Scientist: The target is the probable nicotinate-nucleotide adenylyltransferase of Buchnera aphidicola subsp. Acyrthosiphon pisum.

Target sequence: MKKLCAIFGGNFDPIHYGHINLAEKLAKDISIKKIILLPNNYPPHRNKTQTSISDKIKMIKLAIHNNPLFEISYLETKKNNIFYTIDTLKKIRKKISHLEPLCFIIGEDNLQTFYLWKNWREILLYSHLLIYPRKHKKQKNDELEKWIHSNTVYDCNLLHKQPCGLIFFSHAPCINISSSRIRKNYFYGKNSHSLLPSIVNNYILLKKLYYTNQ

Starting minibinder sequence: SADDDLLVELAILVHPAQKIIRRPPPSEGRFEEGLRELRRRVGPDKWEYAEAKGWIADAIAILRDTLARALAAQ

The predicted pose of the binder on its target:
């Protein structure tokens, strides 16, 4: 029996209910059997100091503790490396059956600049794209818009019937939780306990994460 | 590291203590019961080590905040 898996990449600094609840909603709506969280250590185009990848991994493990929907991947965790999604998807596709359906989850905001991604047209050779709603400014790029239109399907069941090549826009609600707001809350001593799992909050407080501006 | 592993363990073990403190009605007695449960789960050797590091004081502060929030929600 083939299982639809989905990759959810992000900085997760920290992981929060905007990530977890979204992933659970997508899994329910589309019948995704496994969500693979893919933390990165150094996102391109950022100059800010980052929480250690070790702390981010620990927070993710705490957040998904005893939840069989989730796994974590370490493919993008090596320090001082730039990781491109196309290269990561190639590695994942080599490890799974070429017939196994795979989604890559991205927000609508990141989709607007997808044409800047390394080998962006080739991504559908290795996965589907699963797009979730996000606040964004529309960016006009005719080539990207045509490519999206040409590959979009409106029936999520089609994601199960082939390994890659389709774009699906989720109807999940837009979740207004951001890691940057949470980091600011901790810096100013404000409460974030409802925005992320209590166990993650306990780790942040015990380890004294985010006491300095990031 | 071994210190990071213990901090992860403490973050996990504080959670059951917080559940005890949140049981209605919230009280100083609930806090003391929660703290005893935390100490029991951590065990004497790790407790001594964590206490020397100041981490037990940090955990107690988390449990105090838990009680304060439960009282405010009444």
């Amino acid at each position: 029996m083939k299982k639809l898996c989905a990759i959810f990449g992000g900085n997760f600094d920290p992981i929060h209910y905007g990530h977890i609840n979204l992933a659970e909603k997508l899994a329910k709506d589309i019948s995704i059997k496994k969500i693979i969280l893919l933390p990165n250590n150094y996102p391109p185009h950022r100059n800010k100091t980052q929480t250690s990848i070790s702390d981010k991994i620990k927070m993710i493990k705490l957040a998904i503790h005893n939840n069989p929907l989730f796994e974590i991947s370490y493919l993008e965790t090596k320090k001082n490396n730039i990781f491109y999604t196309i290269d990561t998807l190639k590695k994942i596709r080599k490890k799974i059956s070429h017939l196994e359906p795979l989604c890559f989850i991205i927000g609508e905001d990141n989709l607007q600049t997808f044409y800047l991604w390394k080998n962006w047209r080739e991504i559908l050779l290795y996965s589907h794209l699963l797009i979730y709603p996000r606040k964004h400014k529309k960016q006009k790029n005719d080539e990207l818009e045509k490519w999206i239109h040409s590959n979009t399907v409106y029936d999520c069941n089609l994601l199960h019937k082939q390994p890659c090549g389709l774009i699906f826009f989720s109807h999940a609600p837009c979740i207004n939780i951001s890691s940057s707001r949470i980091r600011k809350n901790y810096f100013y001593g404000k409460n974030s306990h409802s925005l992320l799992p209590s166990i993650v909050n306990n780790y942040i407080l015990l380890k004294k994460l985010y006491y300095t501006n990031q | 590291s071994a210190d990071d592993d213990l901090l992860v363990e403490l973050a996990i073990l504080v959670h059951p203590a917080q559940k005890i403190i949140r049981r209605p009605p919230p009280s100083e007695g609930r806090f003391e019961e929660g703290l005893r449960e935390l100490r029991r789960r951590v065990g004497p050797d790790k407790w001594e080590y964590a206490e020397a590091k100041g981490w037990i004081a940090d955990a107690i502060a988390i449990l105090r905040d838990t009680l304060a929030r439960a009282l405010a929600a009444q």

Colleague: Every structure and binding outcome here is computed by a structure prediction model, and none is measured experimentally.

Scientist: What does P24D do to the starting binder?

Colleague: It ranks about the same, so the start remains the baseline. Position 24 lies in a binder loop, where neither proline nor aspartate keeps steady contact with the target. Elsewhere, the binder's R69 loses its hydrogen bond to the target's N191, at no evident cost.

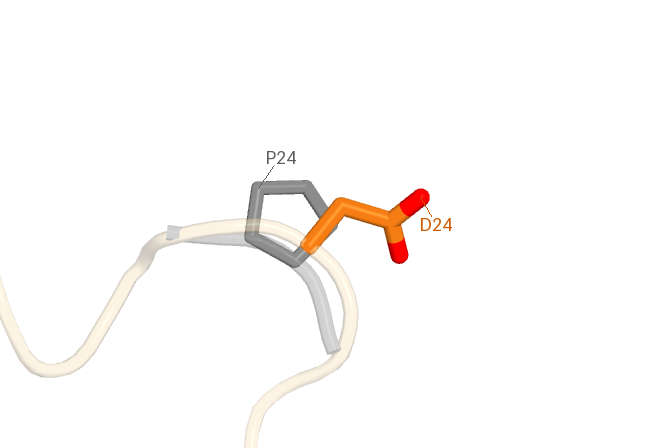
P24D, with the old side chain gray and the new one orange; target residues, blue in close-ups, are too distant to appear. The close-ups each come from a single predicted structure, whose polar contacts are dashed; the discussion ignores those that don't recur across predictions.

Scientist: And D58S together with R69Q?

Colleague: Predicted affinity holds level, and the baseline stays. Both substitutions are in the binder's fourth helix. Serine gives up the salt bridge from D58 to the target's K208, while glutamine still rests against the target's H193 but loses N191. The binder's V8 also gains contact with the target's L62. Those lost polar links may be worth little, perhaps because water competes for them.

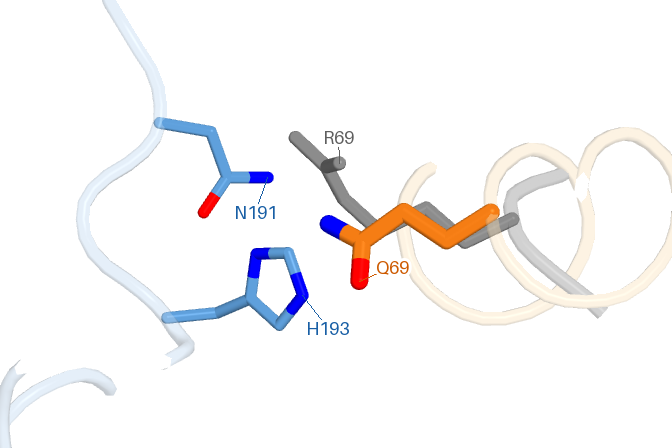
R69Q beside the target's N191 and H193.

Scientist: How does H15N with I62N fare?

Colleague: It ranks far lower, and the pose shifts. In the binder's first helix, N15 preserves histidine's hydrogen bond to the target's S198 and its contact with I199. In the fourth, I62 lay against the target's N202, L205 and L206; asparagine hydrogen-bonds to N202 and keeps L205 but loses L206. Putting a polar group beside those leucines could be costly, though either substitution may be responsible.

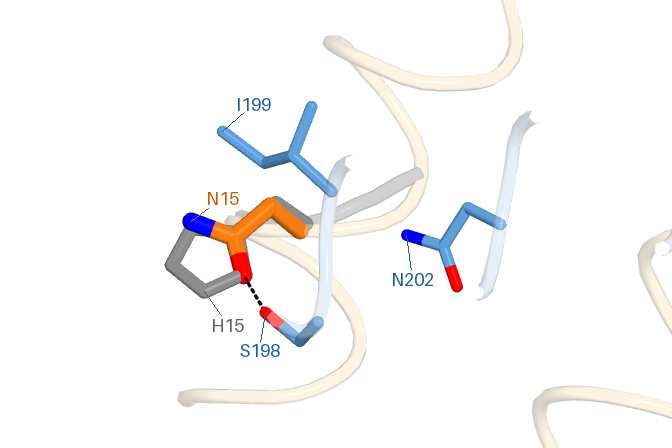
H15N with the target's S198, I199 and N202.

Scientist: What about Q18R?

Colleague: Predicted affinity falls sharply. Glutamine 18, in the first helix, hydrogen-bonds to the target's N202. With the longer, charged arginine, the model cannot place the binder reliably, so there are no new contacts to interpret.

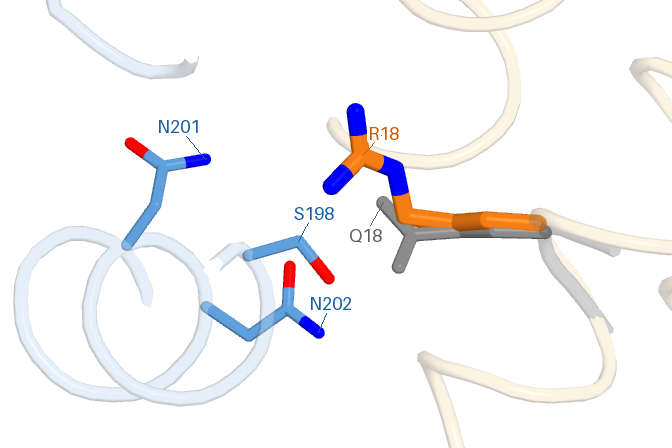
Q18R near the target's S198, N201 and N202.

Scientist: What happens with V14I?

Colleague: Predicted affinity rises, and this candidate becomes the baseline. Valine in the first helix touched the target's N202. Isoleucine keeps that contact and, being one carbon larger, also reaches L206. Covering more of that hydrophobic side chain plausibly explains the gain.

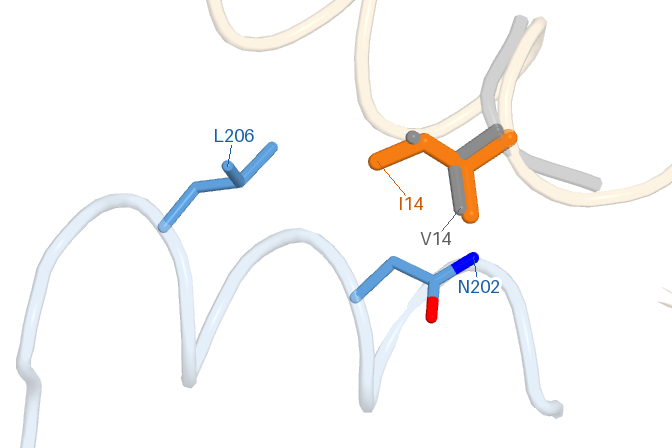
V14I alongside the target's N202 and L206.

Scientist: And L7F on that baseline?

Colleague: That candidate ranks much lower. Leucine, early in the first helix, lies against the target's K207, and phenylalanine touches both K207 and L206. The added contact doesn't explain the drop, though a rigid ring may fit this spot less comfortably than leucine.

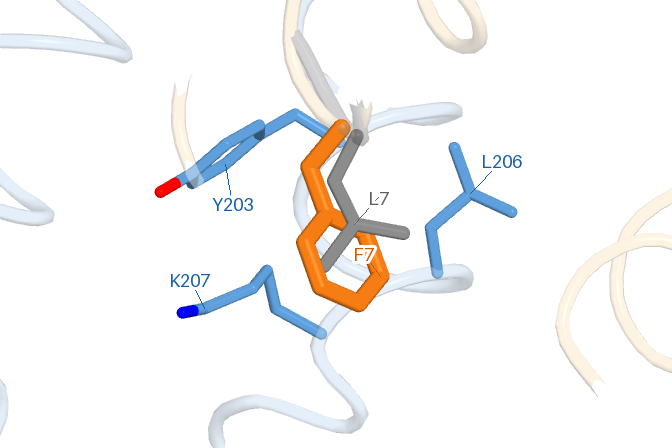
L7F with the target's Y203, L206 and K207.

Scientist: Where does H15F with P16D land?

Colleague: It ranks higher, and both substitutions join I14 in the baseline. F15 gives up histidine's hydrogen bond and sits against the target's S198 and I199, where a nonpolar ring may suit the isoleucine. Position 16 has no stable target contact either way, but removing proline could steady the first helix, so the credit can't be divided. The gain comes even though the binder's I62 loses L206 and its D4 sits near the target's like-charged D55.

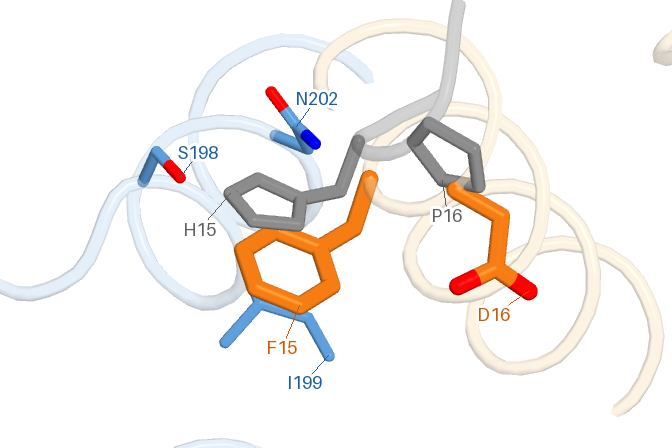
H15F and P16D, shown with the target's S198, I199 and N202.

Scientist: What comes of Q18L plus R69L?

Colleague: Predicted affinity falls, so neither is kept. L18 only grazes the target's N202, where glutamine made a hydrogen bond. In this baseline R69 hydrogen-bonds to the target's H193, and leucine keeps the contact without the bond. Leucine's side chain cannot hydrogen-bond, and either loss might account for the decline.

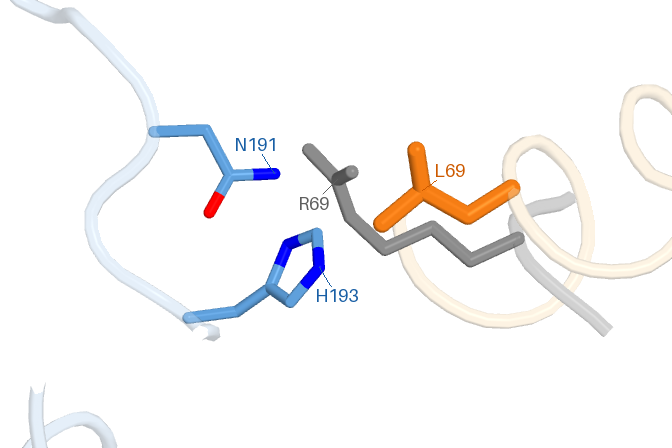
R69L near the target's N191 and H193.

Scientist: And Q18Y alone?

Colleague: It ranks far below the baseline. The hydrogen bond to the target's N202 disappears, and tyrosine finds no lasting contact in exchange. Its hydroxyl can form hydrogen bonds, but at the end of a bulky ring it presumably cannot go where glutamine's amide does.

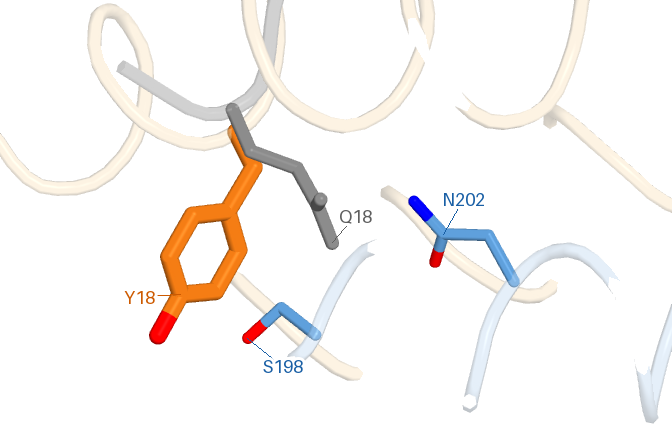
Q18Y beside the target's S198 and N202.

Scientist: How about L10P with R69L?

Colleague: There is a large fall in predicted affinity. Position 10 merely brushes the target's L206 before and after, and L69 again loses the hydrogen bond to H193. The binder's D4 also trades its salt bridge with the target's K58 for a backbone hydrogen bond. Proline lacks the backbone NH that a helix relies on, so I suspect it disturbs the first helix, although it isn't tested alone.

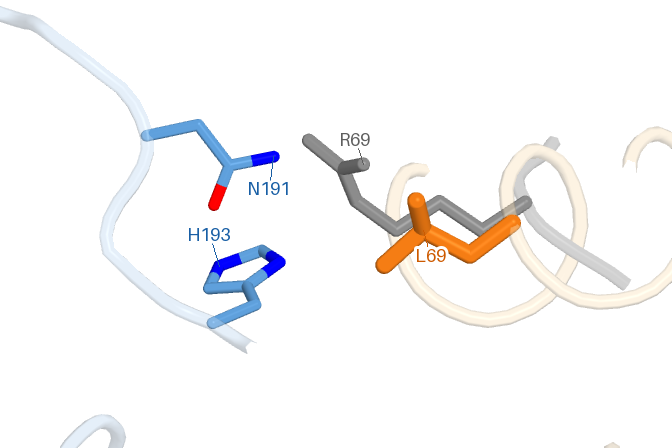
R69L with the target's N191 and H193.

Scientist: What does I14V with R22E give?

Colleague: The ranking is essentially unchanged, and the baseline keeps I14 and R22. Valine retains the target's N202 but loses L206, and glutamate, late in the first helix, gives up arginine's faint contact with S198. Meanwhile the binder's I62 regains L206. That might compensate, or R22E might offset a loss, so isoleucine's earlier advantage may depend on its surroundings.

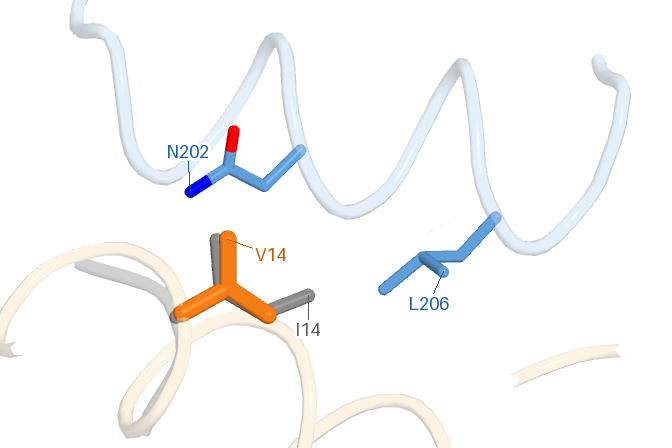
I14V next to the target's N202 and L206.

Scientist: And D58S by itself?

Colleague: Predicted affinity stays about where it is, so the baseline keeps D58. Serine loses the salt bridge to the target's K208 and only skims L206. With the substitution now isolated, that bridge to a loop lysine looks dispensable.

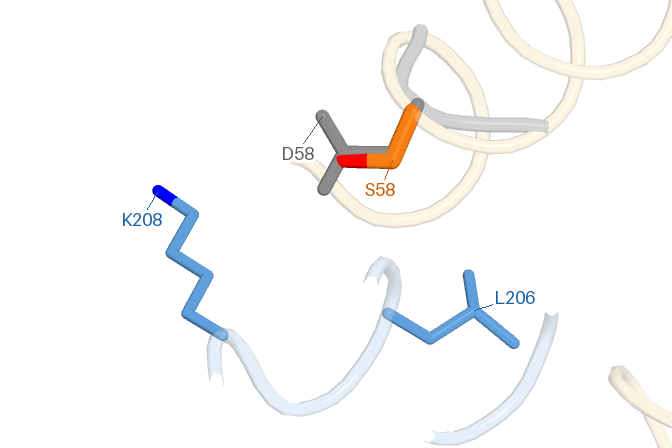
D58S near the target's L206 and K208.

Scientist: What about F15I?

Colleague: The candidate ranks far lower. Isoleucine touches the target's S198 and I199, just as phenylalanine does, and the binder's I62 picks up L206, so the contacts alone don't account for it. I infer that hydrophobicity is not enough here, and that a flat ring fits this surface better than a branched chain.

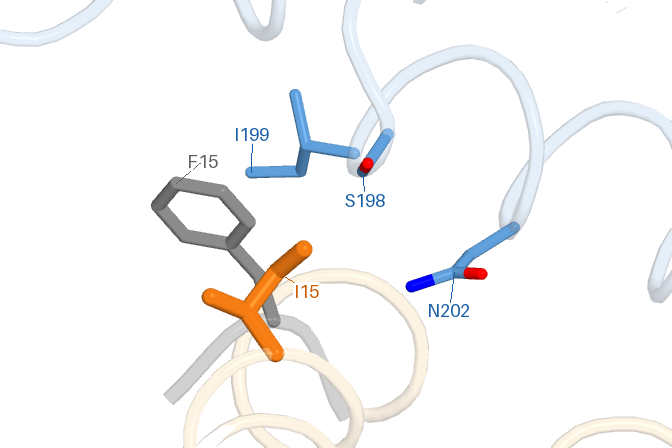
F15I with the target's S198, I199 and N202.

Scientist: How do I14F and D58E do together?

Colleague: Predicted affinity falls steeply. F14 meets the target's N202 and L206, as isoleucine does. E58 keeps the K208 salt bridge and adds contact with L206, which the binder's W55 now touches too. Larger side chains converging on that leucine may crowd it, but neither substitution can be singled out.

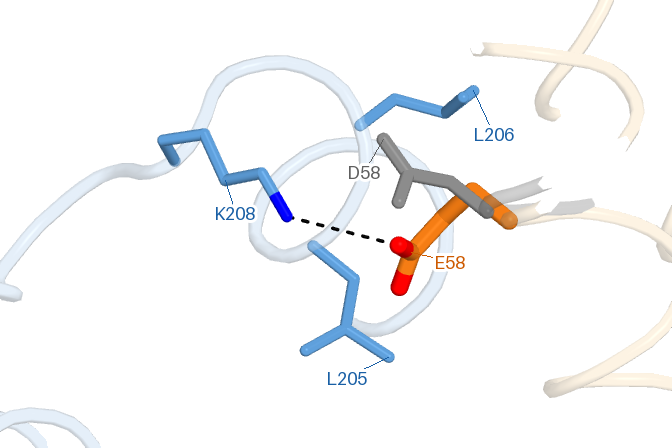
D58E beside the target's L205, L206 and K208.

Scientist: And I14M?

Colleague: It ranks level with the baseline, which keeps isoleucine. Methionine reaches the same target residues, N202 and L206, while the binder's I62 loses touch with N202. A flexible nonpolar chain seems able to do isoleucine's job here.

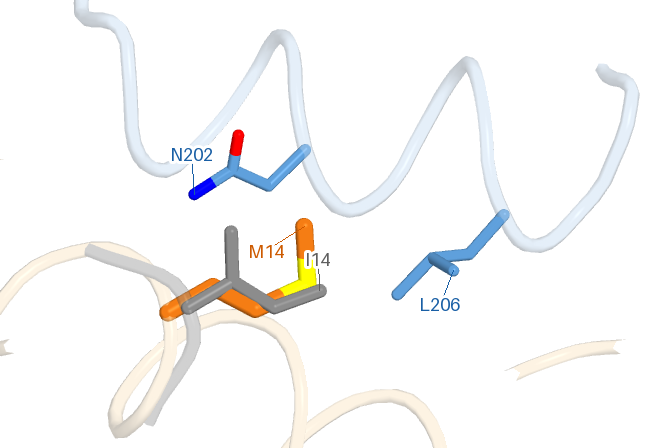
I14M alongside the target's N202 and L206.

Scientist: What happens with Q18F?

Colleague: Predicted affinity falls, and glutamine stays. The ring lies against the target's S198 and N202, and the binder's I62 regains L206, but the hydrogen bond to N202 is gone. That contact may soften the loss compared with tyrosine, yet it apparently cannot replace an amide pairing with an amide.

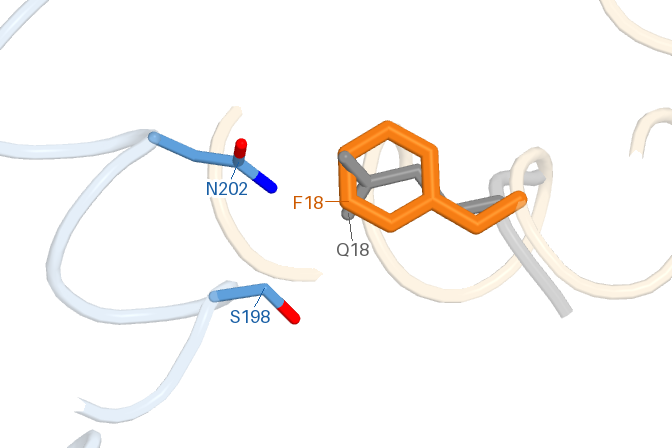
Q18F with the target's S198 and N202.

Scientist: Which design is best overall?

Colleague: The one carrying V14I, H15F and P16D. It ranks far higher than the start, and its interface is predicted with confidence.

Final sequence: SADDDLLVELAILIFDAQKIIRRPPPSEGRFEEGLRELRRRVGPDKWEYAEAKGWIADAIAILRDTLARALAAQ

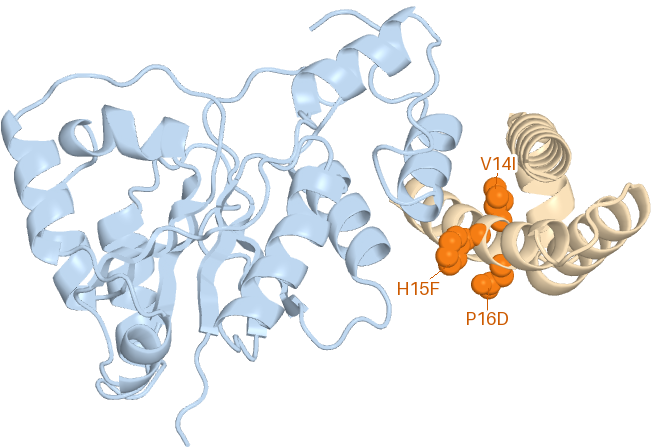
The final complex, with the target pale blue, the binder pale orange and the side chains that differ from the start as orange spheres.

Scientist: So what does this target want from a binder?

Colleague: The predictions favor a binder helix laid along the target's helical stretch from S198 to K207, supported by another helix. On the binder, they favor phenylalanine at 15 against S198 and I199, a medium nonpolar residue such as isoleucine or methionine at 14 against N202 and L206, glutamine at 18 to hydrogen-bond with N202, and leucine at 7 against K207. Keeping I62 hydrophobic beside the target's L205 also looks prudent, though the evidence comes from a paired substitution.

The binder's D4 forms salt bridges with the target's K58 and K207, and its V8, A11 and I12 together cover the target's K58, L62, I199, N202 and Y203, but none of these is varied. Loop position 24 and the binder's salt bridge to K208 appear to matter little, and position 69 tolerates glutamine alongside D58S.

The predictions argue against replacing Q18, putting isoleucine at 15 or putting phenylalanine at 7. Less certainly, since each comes with another substitution, they discourage proline at 10 and a ring at 14. Extra contact with L206 is no guarantee of higher predicted affinity, and the shape of the side chain seems to count for more.